A nanobody against a polyhydroxyalkanoic acid system protein

The surface that the nanobody covered on its target, a polyhydroxyalkanoic acid system protein from Pseudomonadota, was mostly helical. It offered a hydrophobic patch of methionine, phenylalanine and isoleucine, bordered by tyrosines and charged side chains. All structures and binding outcomes here were computer predictions, not measurements.

Target sequence: MSNIHINYPMPCSLEQSKEVIQELLNDLAEKYYIHHHAIGENHYQLKGSGIKGEVKLDHQELIVTAQLNLMMMAFKPIIEKEIHNQLDKSFAHLS

Starting nanobody, numbered sequentially rather than by an antibody scheme: QVQLQESGGGLVQAGGSLRLSCAASGNPNALALAGWYRQAPGKEREFVAAITYSGNTNYADSVKGRFTISRDNAKNTVYLQMNSLKPEDTAVYYCASAPFTYWGQGTQVTVSS

A model of the two together, with the target as the first chain:
């Protein structure tokens, strides 16, 4: 069972959804050194120190899942908030 | 190689205040997810407070309203302001760099009644 599980609705075009995904992936890499690589269409595996997970687009919904080690578990609420904030920011730019 | 240096601990009377500092070197993103933990003698290390690069925070229930975590990204430093200190807050306080899983050496905080 993943420690983090975020479902974020994306009522927007596929092109816009790809932009939001890329902005999230870039932010995670730049700020947190969480690397990503594609494992399918709009489906990415995430890996960093103390964290591993996935980002994918499924039926107009962005799904972010992650497993955290013991140290990172104390940061779970703020990691979730950071992901939501980045998605909100990216989505606001679409409107 | 990330290095974390804590400072600011000491002896203080109950009701007093201390400010702890954690300066990081070796990587500008070392404190992107940073926190404070503490360990009293004979007890397990426990979470105190955490902060992200953007300033989002989380606190243990036992310190909410008394402790404030903050950061200065230009100095690559995270702070813990501890107010209304209680004897129960006596512990070695550790800075932690969550993305790189590093711990500082610890700084002793002793609160006398």

At the outset, binder residues L33, A50 and A98 gathered around target F75. CDR1 lay against target Y32 and Y33, CDR2 hydrogen-bonded to target E82, and CDR3 and the framework covered target M71. Each mutant was made from the best design so far, the template. Residues below belong to the binder unless assigned to the target.

G35D+S54A was evaluated for its effect on binding, and the prediction was unfavorable. G35 had just grazed target F75, and S54 had hydrogen-bonded to target E82. The mutant could not be placed reliably, so a penalty for putting charge beside the hydrophobic patch was only a plausible explanation.

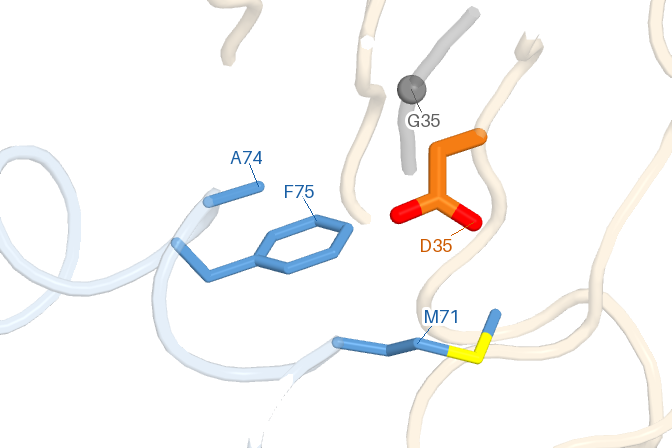
G35D near target M71, A74 and F75, with the old side chain gray, the new one orange and target residues blue. The close-ups each come from a single predicted structure, whose polar contacts are dashed; the discussion ignores those that don't recur across predictions.

After N56L+T101R, the binder showed a predicted gain in affinity. In CDR2, L56 gave up asparagine's hydrogen bond to target E82 but lay along target I78, K81 and E82. In CDR3, R101 lost threonine's contacts with target S49 and M71. Leucine's nonpolar contact seemed the likelier benefit, though it was not tested alone. Both replacements entered the template.

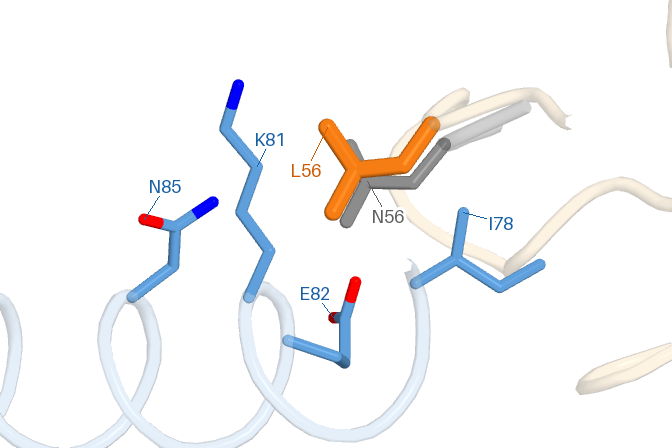
N56L beside target I78, K81, E82 and N85.

For the binder carrying T52S+L56G+R101T, the modelled association was on par with the template, which was retained. S52 still hydrogen-bonded to target E82, but positions 52 and 56 largely let go of target I78. T101 recovered target S49 and M71, perhaps offsetting that loss.

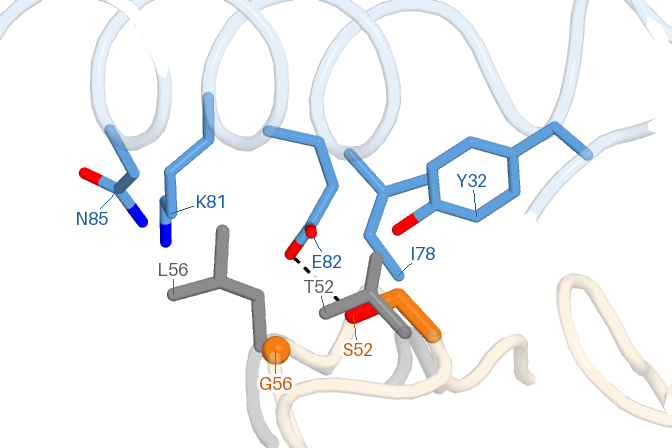
T52S and L56G with target Y32, I78, K81 and E82.

The computed affinity of the F100L mutant came out ahead. In the template, this CDR3 phenylalanine had rested against target M71, M72 and F75, whereas leucine met target Y33. Some contacts elsewhere disappeared, so the contacts did not readily explain the gain. L100 was carried forward.

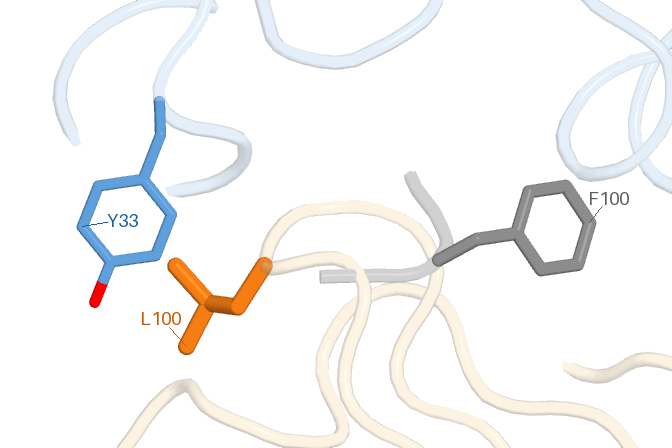
F100L beside target Y33, with the old binder laid onto the new pose.

Introducing G35M+A98M gave much looser predicted binding. Both methionines reached target M71 and F75, but L33 lost target I79, framework Y37 lost its hydrogen bond to the target M71 backbone, and W103 left that methionine. The added bulk probably propped the surfaces apart.

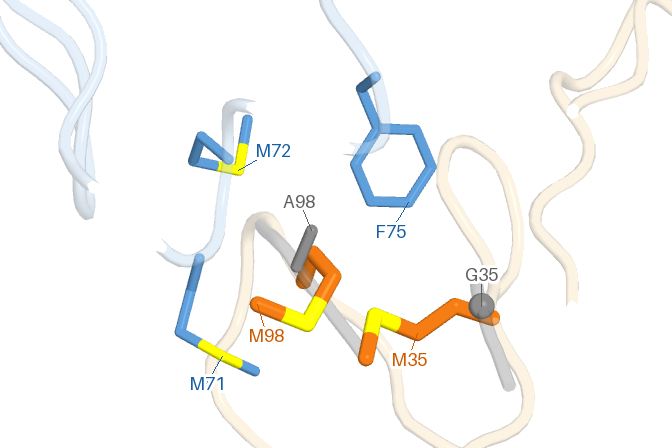
A98M and G35M against target M71, M72 and F75.

Modelling S54D suggested poorer binding. In CDR2, aspartate formed salt bridges with target K31 and K89 and a hydrogen bond to target Q86. However, it replaced serine's hydrogen bond to target E82 with a close approach of negative charges, which may have outweighed those gains in this template.

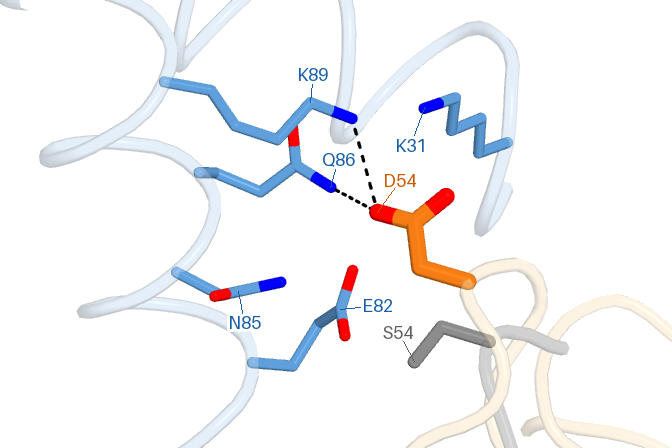
S54D among target K31, E82, Q86 and K89.

The computed verdict on L56G+N58G was strongly unfavorable. Both CDR2 side chains had covered target I78, and N58 had hydrogen-bonded to the backbone of target A74. No dependable pose emerged, but the glycines presumably removed that cover and made the region floppier.

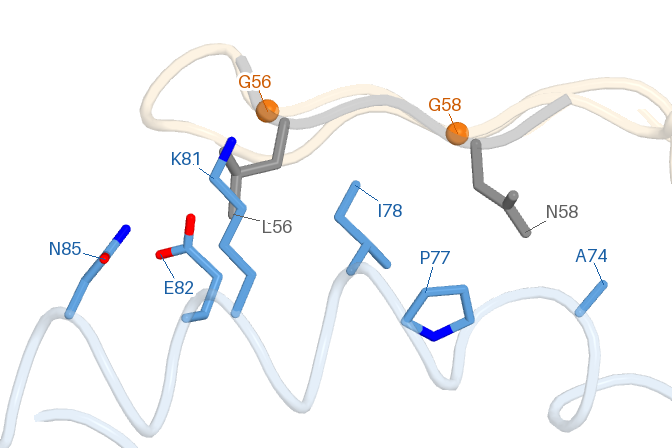
L56G and N58G near target A74, I78, K81 and E82.

After G35M alone, the binder showed a large predicted loss in affinity. Methionine again pressed against target M71 and F75, and again L33 lost target I79 and Y37 its hydrogen bond. This replacement at the end of CDR1 thus did harm without A98M, probably through crowding.

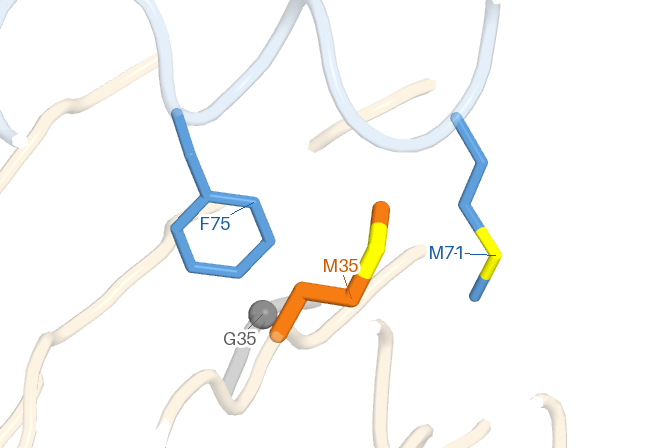
G35M against target M71 and F75.

With L100P, the modelled association was heavily disfavored. Leucine had leaned on target Y33, and the mutant had no trustworthy placement. A proline directly after P99 may have restricted CDR3 to an unsuitable shape.

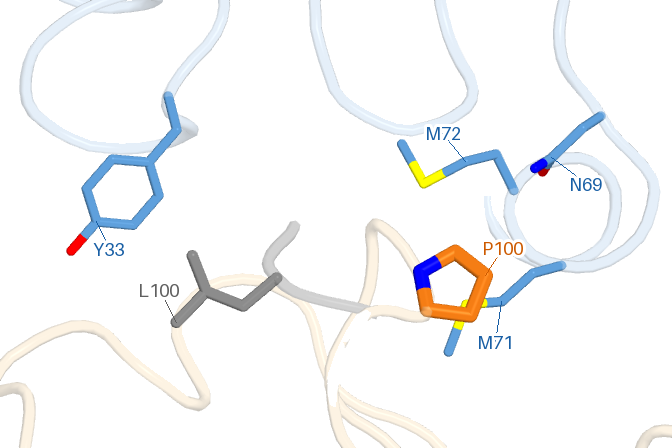
L100P laid onto the earlier design's pose, near target Y33, N69, M71 and M72.

The predicted affinity of Y53W+S54R+P99A fell behind that of the template. W53 met target K31, where tyrosine had only skimmed the surface, and R54 made salt bridges with target D27 and E82. Position 99 stayed marginal. These apparently attractive contacts did not account for the loss.

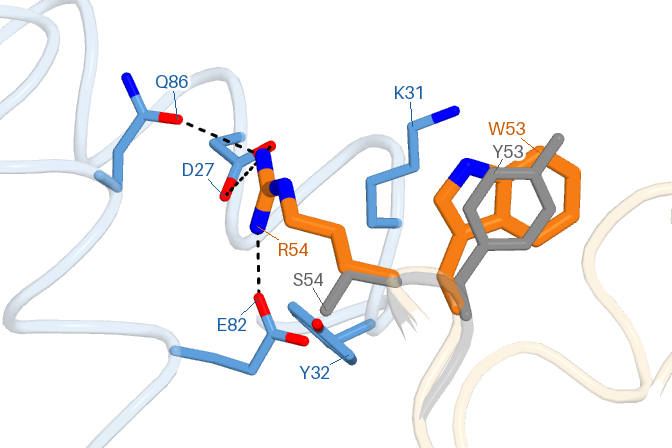
S54R and Y53W with target D27, K31, Y32 and E82.

With N29G+Y53Q introduced, binding was expected to be far looser. In CDR1, G29 could not keep asparagine's hydrogen bond to the target E30 backbone. Q53 only brushed target K31, and R101 drew back from target S49. Lost anchoring of CDR1 was one possible cause, inseparable here from removal of the ring at 53.

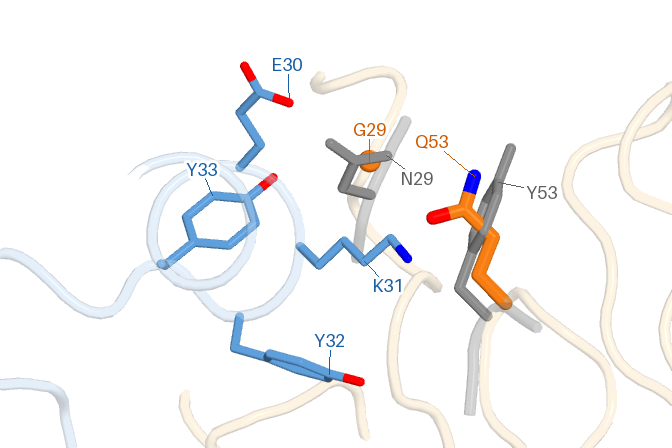
N29G and Y53Q along target E30, K31, Y32 and Y33.

The calculation for N29F+P99M+R101E suggested better binding. F29 exchanged the hydrogen bond to target E30 for a broad contact across target K31, Y32 and Y33. M99 settled against target Y32, which proline had scarcely reached, and position 101 moved from target S49 to target N69. Y53 also engaged target Y32, and A98 gained a backbone hydrogen bond with target N69. Fuller burial of the target tyrosines probably helped, though no single replacement could be credited. All three joined the template.

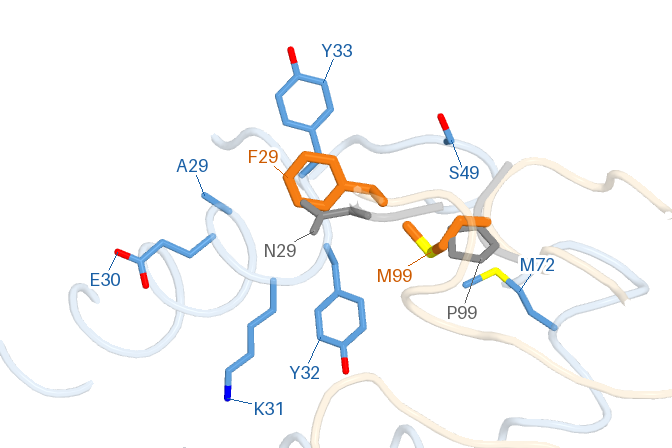
N29F and P99M with target K31, Y32, Y33 and M72, the old binder laid onto the new pose.

When Y53D was evaluated, the prediction was unfavorable. Tyrosine had spanned target K31 and Y32. Aspartate still touched and hydrogen-bonded to target Y32 but left the lysine, while L33 lost target Y32. The larger ring apparently covered this edge better.

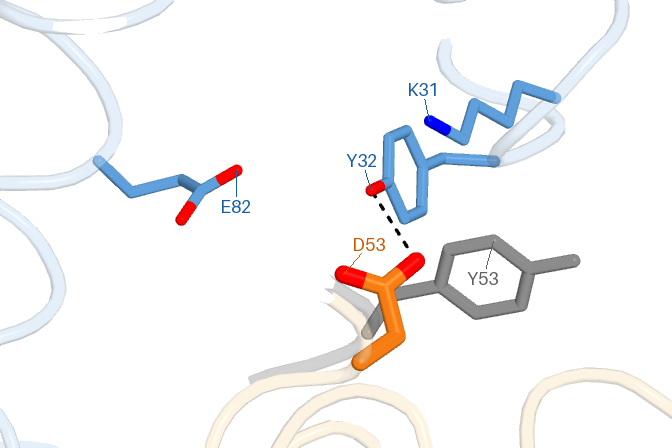
Y53D beside target K31, Y32 and E82.

T52H brought a steep loss in computed affinity. Threonine had touched target I78 and hydrogen-bonded to target E82. Histidine turned instead to target K31 and Y32, and F29 lost its hold on that stretch, suggesting that the ring was too large for this CDR2 site.

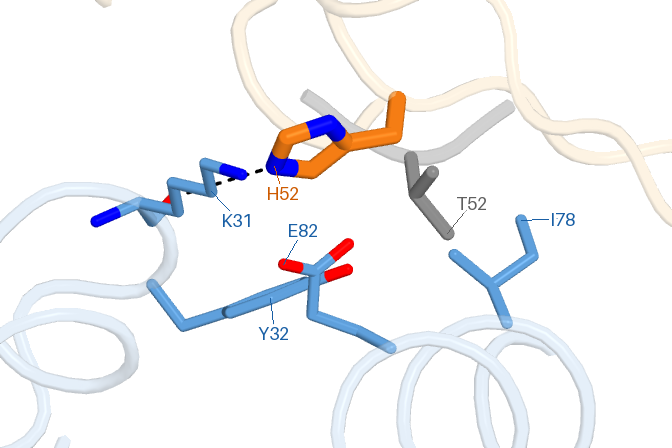
T52H among target K31, Y32, I78 and E82.

For the A98V mutant, association was predicted to be disfavored. Valine touched target M71, M72 and F75, as alanine had, but the backbone hydrogen bond with target N69 disappeared, as did the contact of framework F47 with target A74. Branching probably disturbed a close fit.

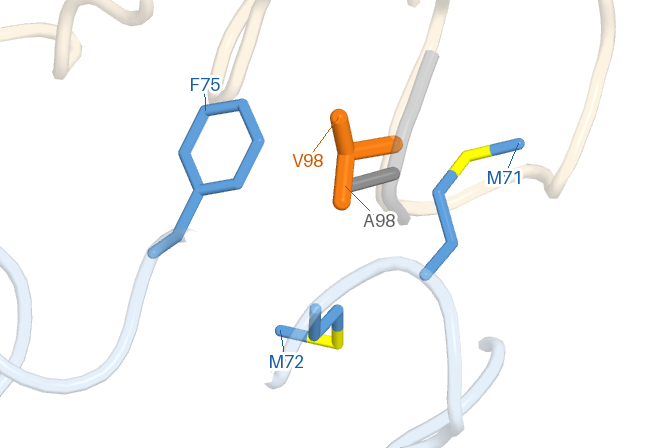
A98V against target M71, M72 and F75.

Set against the template, G35L came out behind in modelled affinity. Leucine reached target M71, A74 and F75, but the binder shifted and F29 came away from target K31, Y32 and Y33. New contacts from A32 and L33 to target Y33 apparently did not compensate.

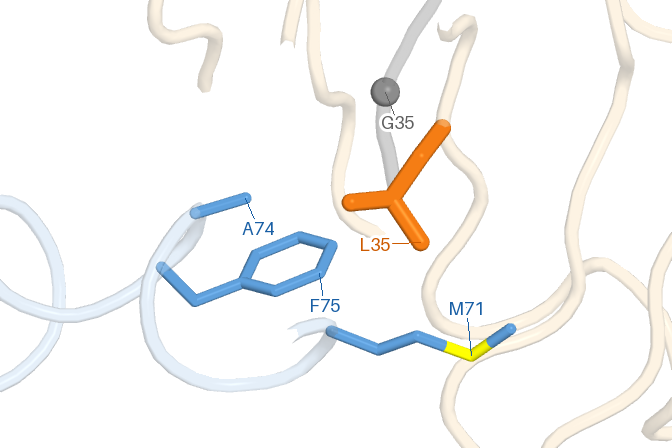
G35L against target M71, A74 and F75.

Introducing L33W+L56F loosened predicted binding greatly. W33 kept target F75 and I79 but traded target Y32 for target M72, while F56 extended to target N85. Meanwhile Y53 lost target K31 and Y32, and F29 lost target Y33. Either larger ring might have unseated the binder from the tyrosine edge.

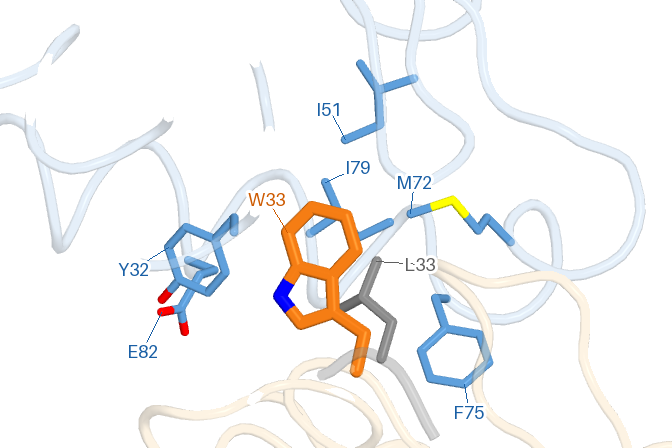
L33W among target Y32, M72, F75 and I79.

Modelling S54D on the current template suggested better binding, and it was kept. In place of serine's hydrogen bond, aspartate again formed a salt bridge with target K31 and sat near the like charge of target E82, but now nestled against both. The template differed from that of the earlier attempt only by N29F+P99M+R101E, which may have seated CDR2 differently.

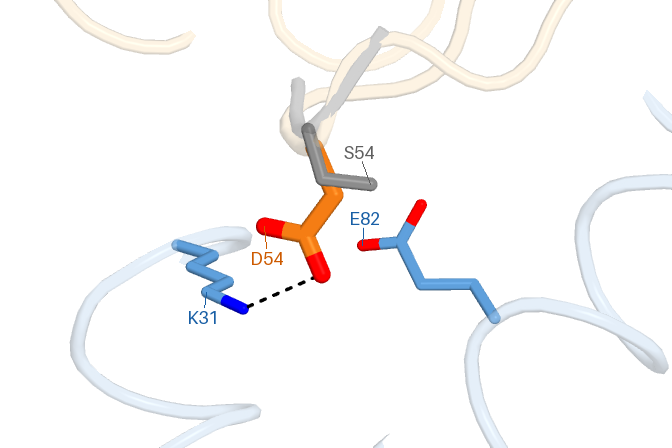
S54D with target K31 and E82.

The best design overall carried N29F+S54D+L56 in CDR1 and CDR2, the leucine coming from N56L, together with P99M+F100L+T101E in CDR3. It was predicted to bind far better than the starting nanobody, with a confidently modelled interface.

Final sequence: QVQLQESGGGLVQAGGSLRLSCAASGNPFALALAGWYRQAPGKEREFVAAITYDGLTNYADSVKGRFTISRDNAKNTVYLQMNSLKPEDTAVYYCASAMLEYWGQGTQVTVSS

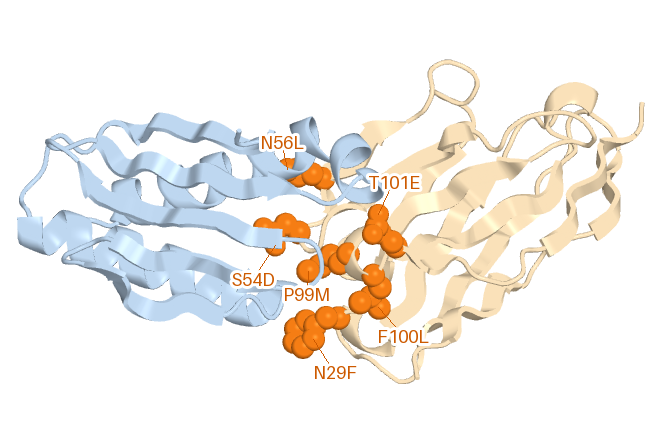
The final complex, with the target pale blue, the binder pale orange and side chains that differ from the start as orange spheres.

Taken together, the predictions favored a binder that lay close over target M71, M72 and F75, with leucine at 33, glycine at 35 and alanine at 98. Along target K31, Y32 and Y33 they favored aromatic or hydrophobic cover from F29, Y53 and M99, although F29 and M99 were tested only together with E101. Leucine was preferred to phenylalanine or proline at 100. Near target I78 and E82, they favored a small hydroxyl-bearing residue at 52, accompanied by L56 and N58. Aspartate at 54, facing target K31, helped only after the replacements at 29, 99 and 101. They argued against added bulk at 35, 52 or 98, larger rings at 33 and 56 together, and glycines at both 56 and 58. Extra contact with the hydrophobic patch repeatedly came at the expense of the fit around it.